Interviewer: The target is a nitroreductase from Actinomycetes, possibly a single domain of it: MTPKAVKRSVQFIARQSWFPAIGKRTVPYVDKVLYKATRGRFGTMSGSGFTGLLLTTIGRKTGKERSVPLLYVGHEGKYYLTGSNWGQKQHPAWSGNLIANPRATLTIKGKKIPVTARLLVGEDREKIWPVLTTTWPAYDIYTERSGRELRVFELTPSY

The starting design is an 85-residue minibinder: MKIEYIPFLYQLAMQLKYYYKYGYKPDIVFDNDDEDDDEDSPYYIKKLSKNKLKVKFEGEEFIADAKSPESLEKVFLKSLKVALQ

Folding the sequences together gives this model.
Amino acid sequence: MTPKAVKRSVQFIARQSWFPAIGKRTVPYVDKVLYKATRGRFGTMSGSGFTGLLLTTIGRKTGKERSVPLLYVGHEGKYYLTGSNWGQKQHPAWSGNLIANPRATLTIKGKKIPVTARLLVGEDREKIWPVLTTTWPAYDIYTERSGRELRVFELTPSY
Amino acid sequence: MKIEYIPFLYQLAMQLKYYYKYGYKPDIVFDNDDEDDDEDSPYYIKKLSKNKLKVKFEGEEFIADAKSPESLEKVFLKSLKVALQ
């Protein structure tokens, strides 16, 4: 199915008078809709449709646990998170939480993995950046839009 | 569809997926509640209160009930509609 055909199908559904009632029908197909709308880039980049995890950090101001769903890149036994905030000028709060307390938990498909985060700078960041942008090319757009260097964290499982 | 829309739409979809598949409560949408958002940005999801989200996507703003999966589904579909124009 071409991207134009996917676009027409979604637009047709959105125009129907029963649209609010069928919102429940689209949730089971979200992966497939995004896969088709991106010409397979979403699926092939992620390997499973959605390449996400739940990151649990300690709030740097509150001391309480905070959880946020994020995209990630797995590479050589470690996990990489990028604080893009979709190109906003401010860094995301979870990135500040990780700097203040590098101990965190990843939840991937229901499994909890304790991790320790390291903020990548300089050569370490430059080496991984092409791996990240091959998976998520939008990070280059967000870098330009935000006018900042996006924070990149390397998360190592703590066994 | 512009490449930069994918991570934003994915984030909305992840809220719904976690709610329906794992019983995860959607009151942890984005953790910008300790810092001001960039109001000039064309994209953000902002927690206004425990159960209330403000979503901005390409000049469109939506209010969602964080405890209503139907409300989040509506915002996702509206954002997707804008993304496909």

How does it sit?

Designer: Its first helix lies across target F42, F50, P69, L71 and Y142. An acidic loop and the following strand reach target R66, W86 and Q88, while the second helix meets target F19 and V30. Every structure and binding effect discussed here is computed, not measured.

Interviewer: Binder P7, in the first helix, rests against target L71, A138 and Y142. Binder D38, in the loop, hydrogen-bonds to target Q88 and K89. Is P7M/D38L expected to increase affinity?

Designer: No, a decrease is expected, so the start remains our reference, the best design so far. The variant has no reliable pose. Methionine may crowd proline's niche, or leucine may suit the polar loop poorly; the swaps can't be separated.

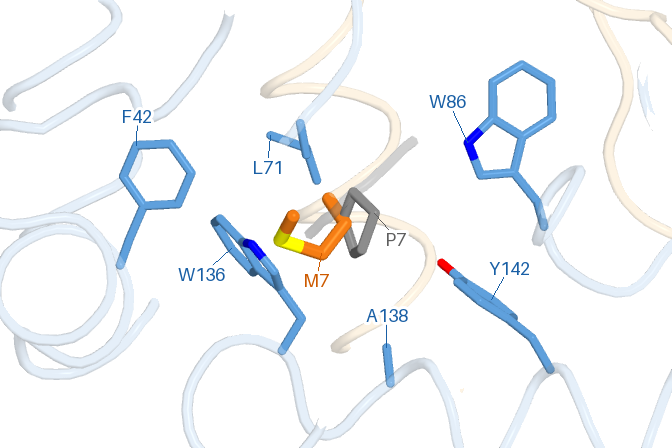
P7M near target L71, A138 and Y142, with the old side chain gray, the new one orange and target residues blue. The close-ups each come from a single predicted structure, whose polar contacts are dashed; some don't hold up in repeat predictions, and the text doesn't count them.

Interviewer: The binder's first residue, M1, touches target A37. Would you expect M1R to loosen its hold?

Designer: Yes, the predicted hold loosens. No dependable pose emerges, but a charged arginine plausibly makes a poorer partner than methionine for that small nonpolar patch.

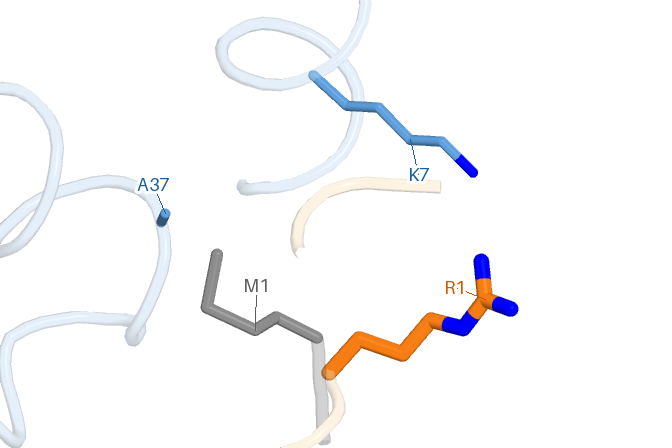
M1R overlaid on the reference pose, near target K7 and A37.

Interviewer: Binder I45, on the strand, leans on target W86. Is binding stronger or weaker with I45W?

Designer: Much weaker, by prediction. The new placement is uncertain, though I suspect a bulky indole cannot fit where isoleucine sat beside the target's tryptophan.

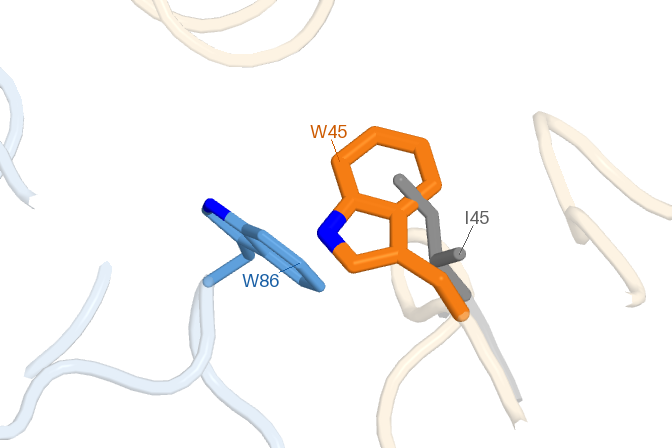
I45W overlaid on the reference pose, beside target W86.

Interviewer: Binder L9, in the first helix, contacts target L34, and binder E73, in the second, contacts target G23. What does L9A/E73L do to affinity?

Designer: It lowers the computed affinity and leaves the pose unresolved. Alanine offers less hydrophobic surface, and leucine removes a polar group, so either could be responsible.

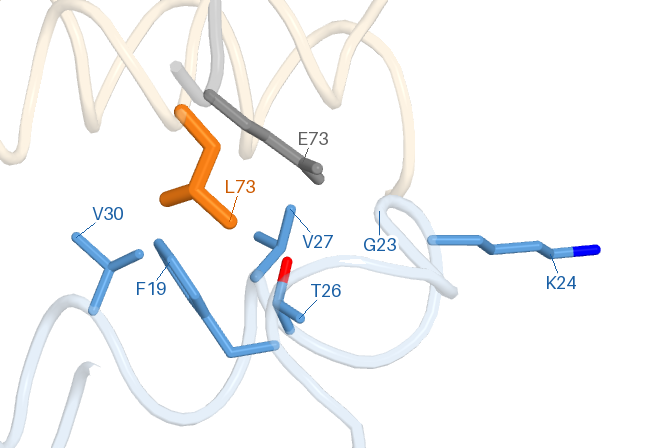
E73L near target F19, G23, T26 and V27.

Interviewer: Binder Y18, in the first helix, only grazes target G52, L53, L54 and T107. Suppose Y18D goes in. What happens to binding?

Designer: Predicted binding decreases. There is no trustworthy pose, but a short, charged side chain probably costs more to shield from water beside those leucines than an aromatic ring does.

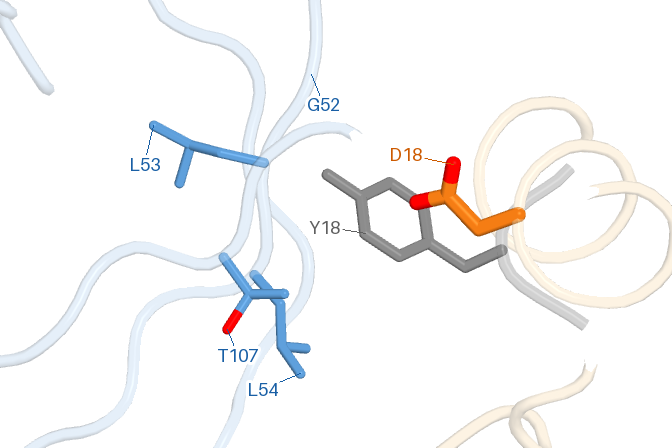
Y18D beside target G52, L53, L54 and T107.

Interviewer: Binder D37, in the loop, brushes target Q88. With D37F, would the complex be more or less stable?

Designer: More stable in the model, making this the reference. Phenylalanine only skims target Q88 and Q90, which hardly explains the gain. The pose shifts: binder P7, Q15 and V29 pick up target W136, P69 and R66, respectively, while binder K17 loses its salt bridge to target D31. The benefit may be indirect.

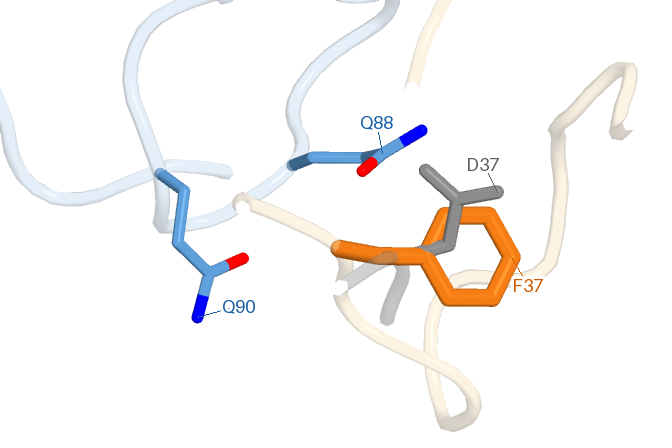
D37F near target Q88 and Q90.

Interviewer: Next door, binder D36 forms a salt bridge with target R60. Is D36Y expected to increase affinity?

Designer: No, a large decrease is expected, with no settled pose. Tyrosine cannot supply that charge pairing, which may explain why neighboring aspartates respond so differently to aromatic swaps.

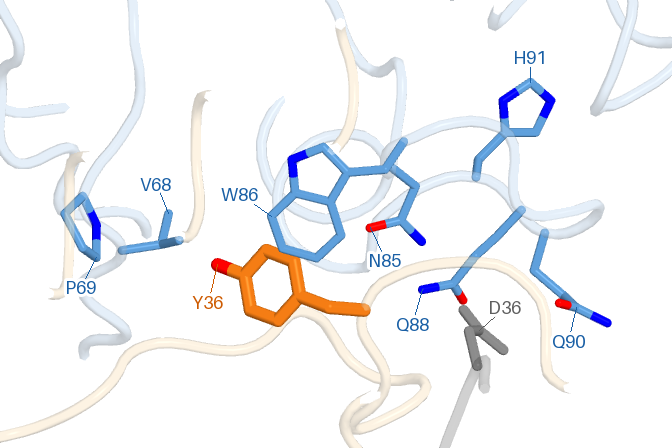
D36Y overlaid on the reference pose, with target V68, W86, Q88 and H91.

Interviewer: Binder L72, in the second helix, scarcely reaches target W18. Would L72Y loosen the hold?

Designer: No, the modelled hold is about unchanged, and the reference keeps leucine. Tyrosine finds no lasting target contact, suggesting this position contributes little.

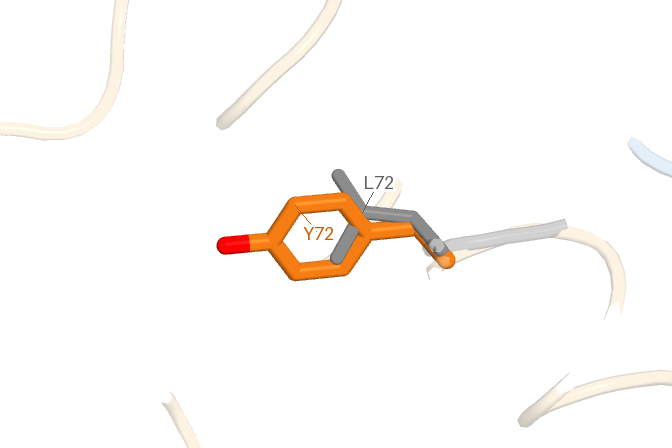
L72Y, with no target residue close enough to be drawn.

Interviewer: Binder M14, in the first helix, sits against target G52, P69, L70 and L71. Binder D27, in the loop, lightly touches target E65. Stronger or weaker with M14L/D27N?

Designer: Much stronger, as predicted, and both swaps join the reference. In a shifted pose, binder L14 makes only light contacts around the same patch. Binder N27 pairs backbone to backbone with target S67 and also makes a further hydrogen bond to it. That pairing may anchor the loop, and removing a negative charge near target E65 may help, but neither swap is isolated.

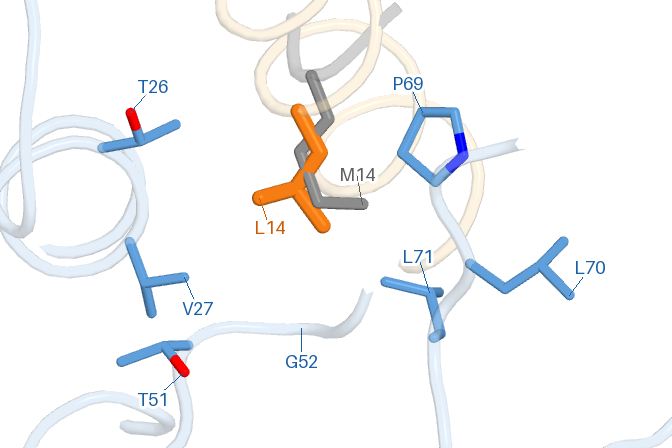
M14L among target G52, P69, L70 and L71.

Interviewer: Binder I28, in the loop, rests on target L54. What does I28F do to affinity?

Designer: It lowers the predicted affinity. The ring meets target P69 instead, and the pose moves, taking binder Y18 off that proline and binder Y10 off target W136. In this setting, the contacts gained apparently don't repay those lost.

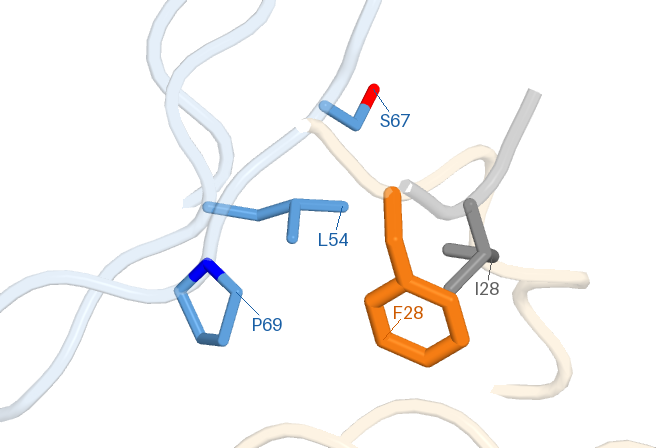
I28F near target L54, S67 and P69.

Interviewer: Binder N27 has those hydrogen bonds to target S67. What happens to binding with N27A?

Designer: Computed binding decreases. The pose shifts, and alanine merely brushes target S67, V68 and P69. Even the backbone pairing goes, so asparagine's side chain probably helps hold the loop in register.

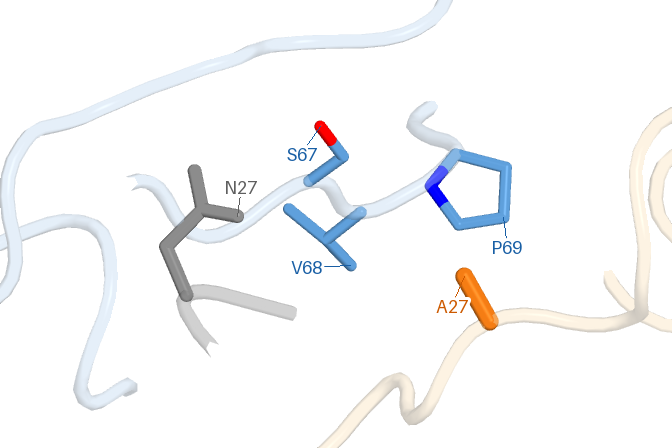
N27A beside target S67, V68 and P69.

Interviewer: Binder L14 lies loosely against target G52, P69, L70, L71 and their neighbors. Would L14Q make the complex more or less stable?

Designer: Far less stable, according to the prediction. Glutamine contacts target G52, while binder I6 loses target L34 and binder Y10 loses a hydrogen bond to target D31. A polar amide seems badly suited to this largely nonpolar patch.

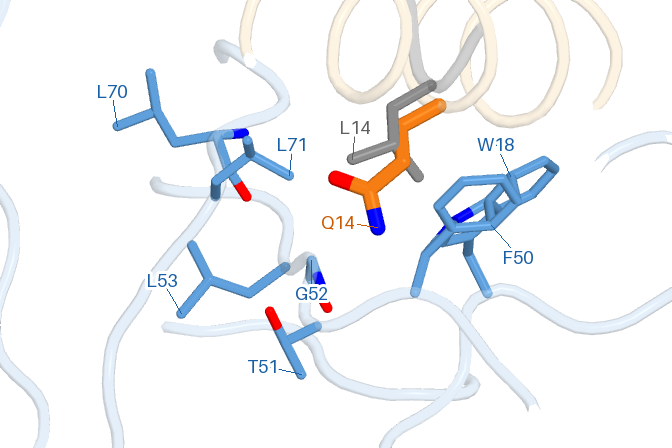
L14Q among target F50, G52, L70 and L71.

Interviewer: Binder F8, in the first helix, lies against target W86. Is F8Q expected to increase affinity?

Designer: Yes, an increase is expected, and this becomes the reference. Glutamine keeps the contact and adds a hydrogen bond to that tryptophan's backbone. Binder L12 also reaches it, and binder L14 settles against target F50 and L71. Here the amide has a polar partner, which may account for the gain.

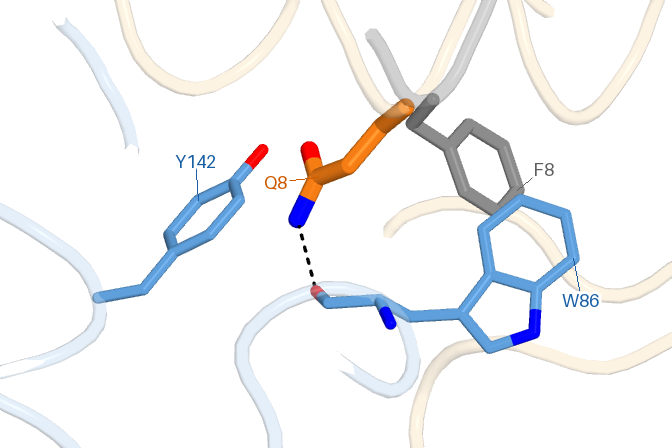
F8Q near target W86 and Y142.

Interviewer: Binder L12, in the first helix, now touches target W86, while binder L84, in the second, grazes target Y29 and V33. Would L12E/L84Y loosen the hold?

Designer: Yes, the predicted hold loosens greatly, and no pose is convincing. A charge against the tryptophan or extra bulk at the helix end could each be costly.

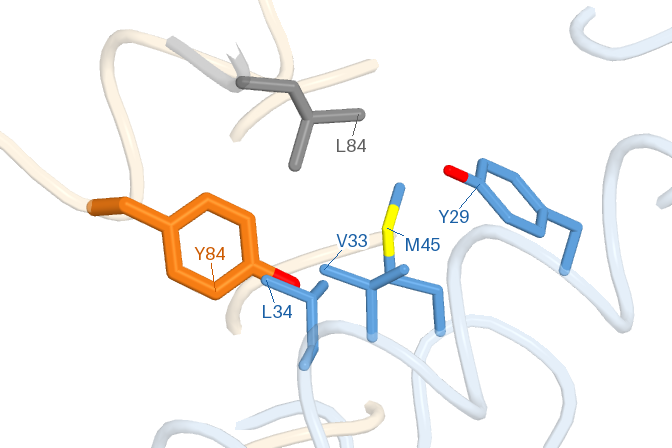
L84Y overlaid on the reference pose, near target Y29, V33, L34 and M45.

Interviewer: Binder I28 still contacts target L54. Binder Y43, on the strand, touches target W86 and hydrogen-bonds through its backbone to target Q88. Stronger or weaker with I28F/Y43L?

Designer: Stronger in the model, so both are kept. Binder F28 now spans target L54 and P69, and binder L43 stays against target W86. Binder Q11 gains a hydrogen bond to target L71's backbone, though binder Q8 loses its bond to target W86. Since I28F alone was unfavorable earlier, the smaller leucine may let the ring settle, or may help independently. F8Q is also present now, so the credit is uncertain.

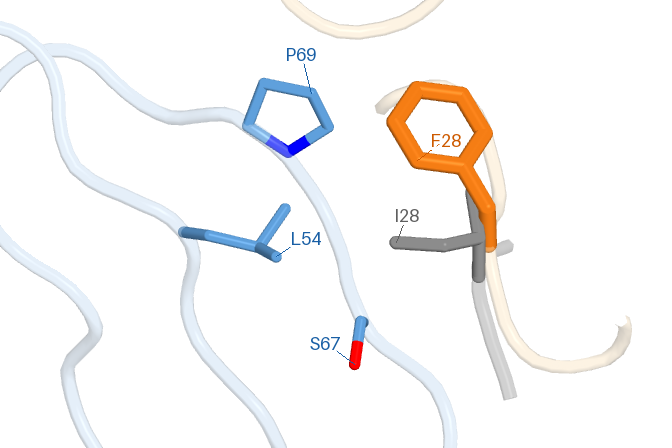
I28F in the I28F/Y43L variant, near target L54, S67 and P69.

Interviewer: Which design comes out best overall?

Designer: The one carrying F8Q/M14L/D27N/I28F/D37F/Y43L. It is predicted to bind far better than the start, with a confidently modelled interface.

Its sequence is: MKIEYIPQLYQLALQLKYYYKYGYKPNFVFDNDDEDFDEDSPLYIKKLSKNKLKVKFEGEEFIADAKSPESLEKVFLKSLKVALQ

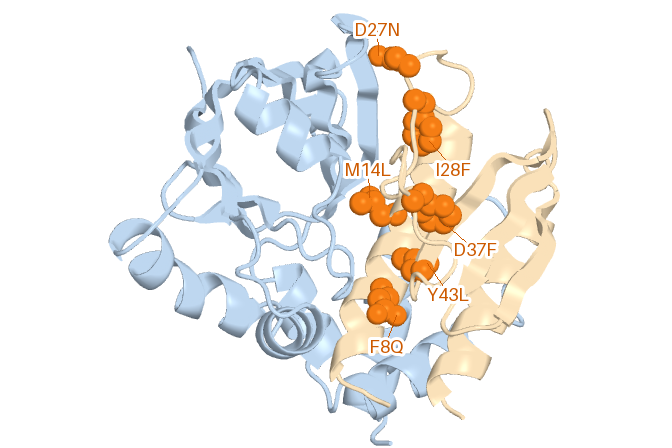
The whole final complex, with the target pale blue, the binder pale orange and side chains that differ from the start as orange spheres.

Interviewer: So what does this target want from a binder?

Designer: The predictions favor a first helix with a nonpolar face: binder P7 and Y10 by target W136, binder L14 by target L71, and binder Y18 by target L54. Polar residues fit where they have partners, with binder E4 pairing with target R145, binder Q11 with the target backbone, and binder N27 with target S67.

Around target W86, they favor moderately sized, uncharged binder residues: Q8, L43 and I45. In the binder's loop, they favor aspartate at 36 and phenylalanine at 37, while phenylalanine at 28 depends on context. The second helix adds hydrophobic cover, with binder F76 and L80 on target F19 and V30.

They disfavor arginine at binder position 1, glutamine at 14, aspartate at 18, alanine at 27, tyrosine at 36 and tryptophan at 45. P7M/D38L, L9A/E73L and L12E/L84Y are also disfavored, though those can be judged only as pairs.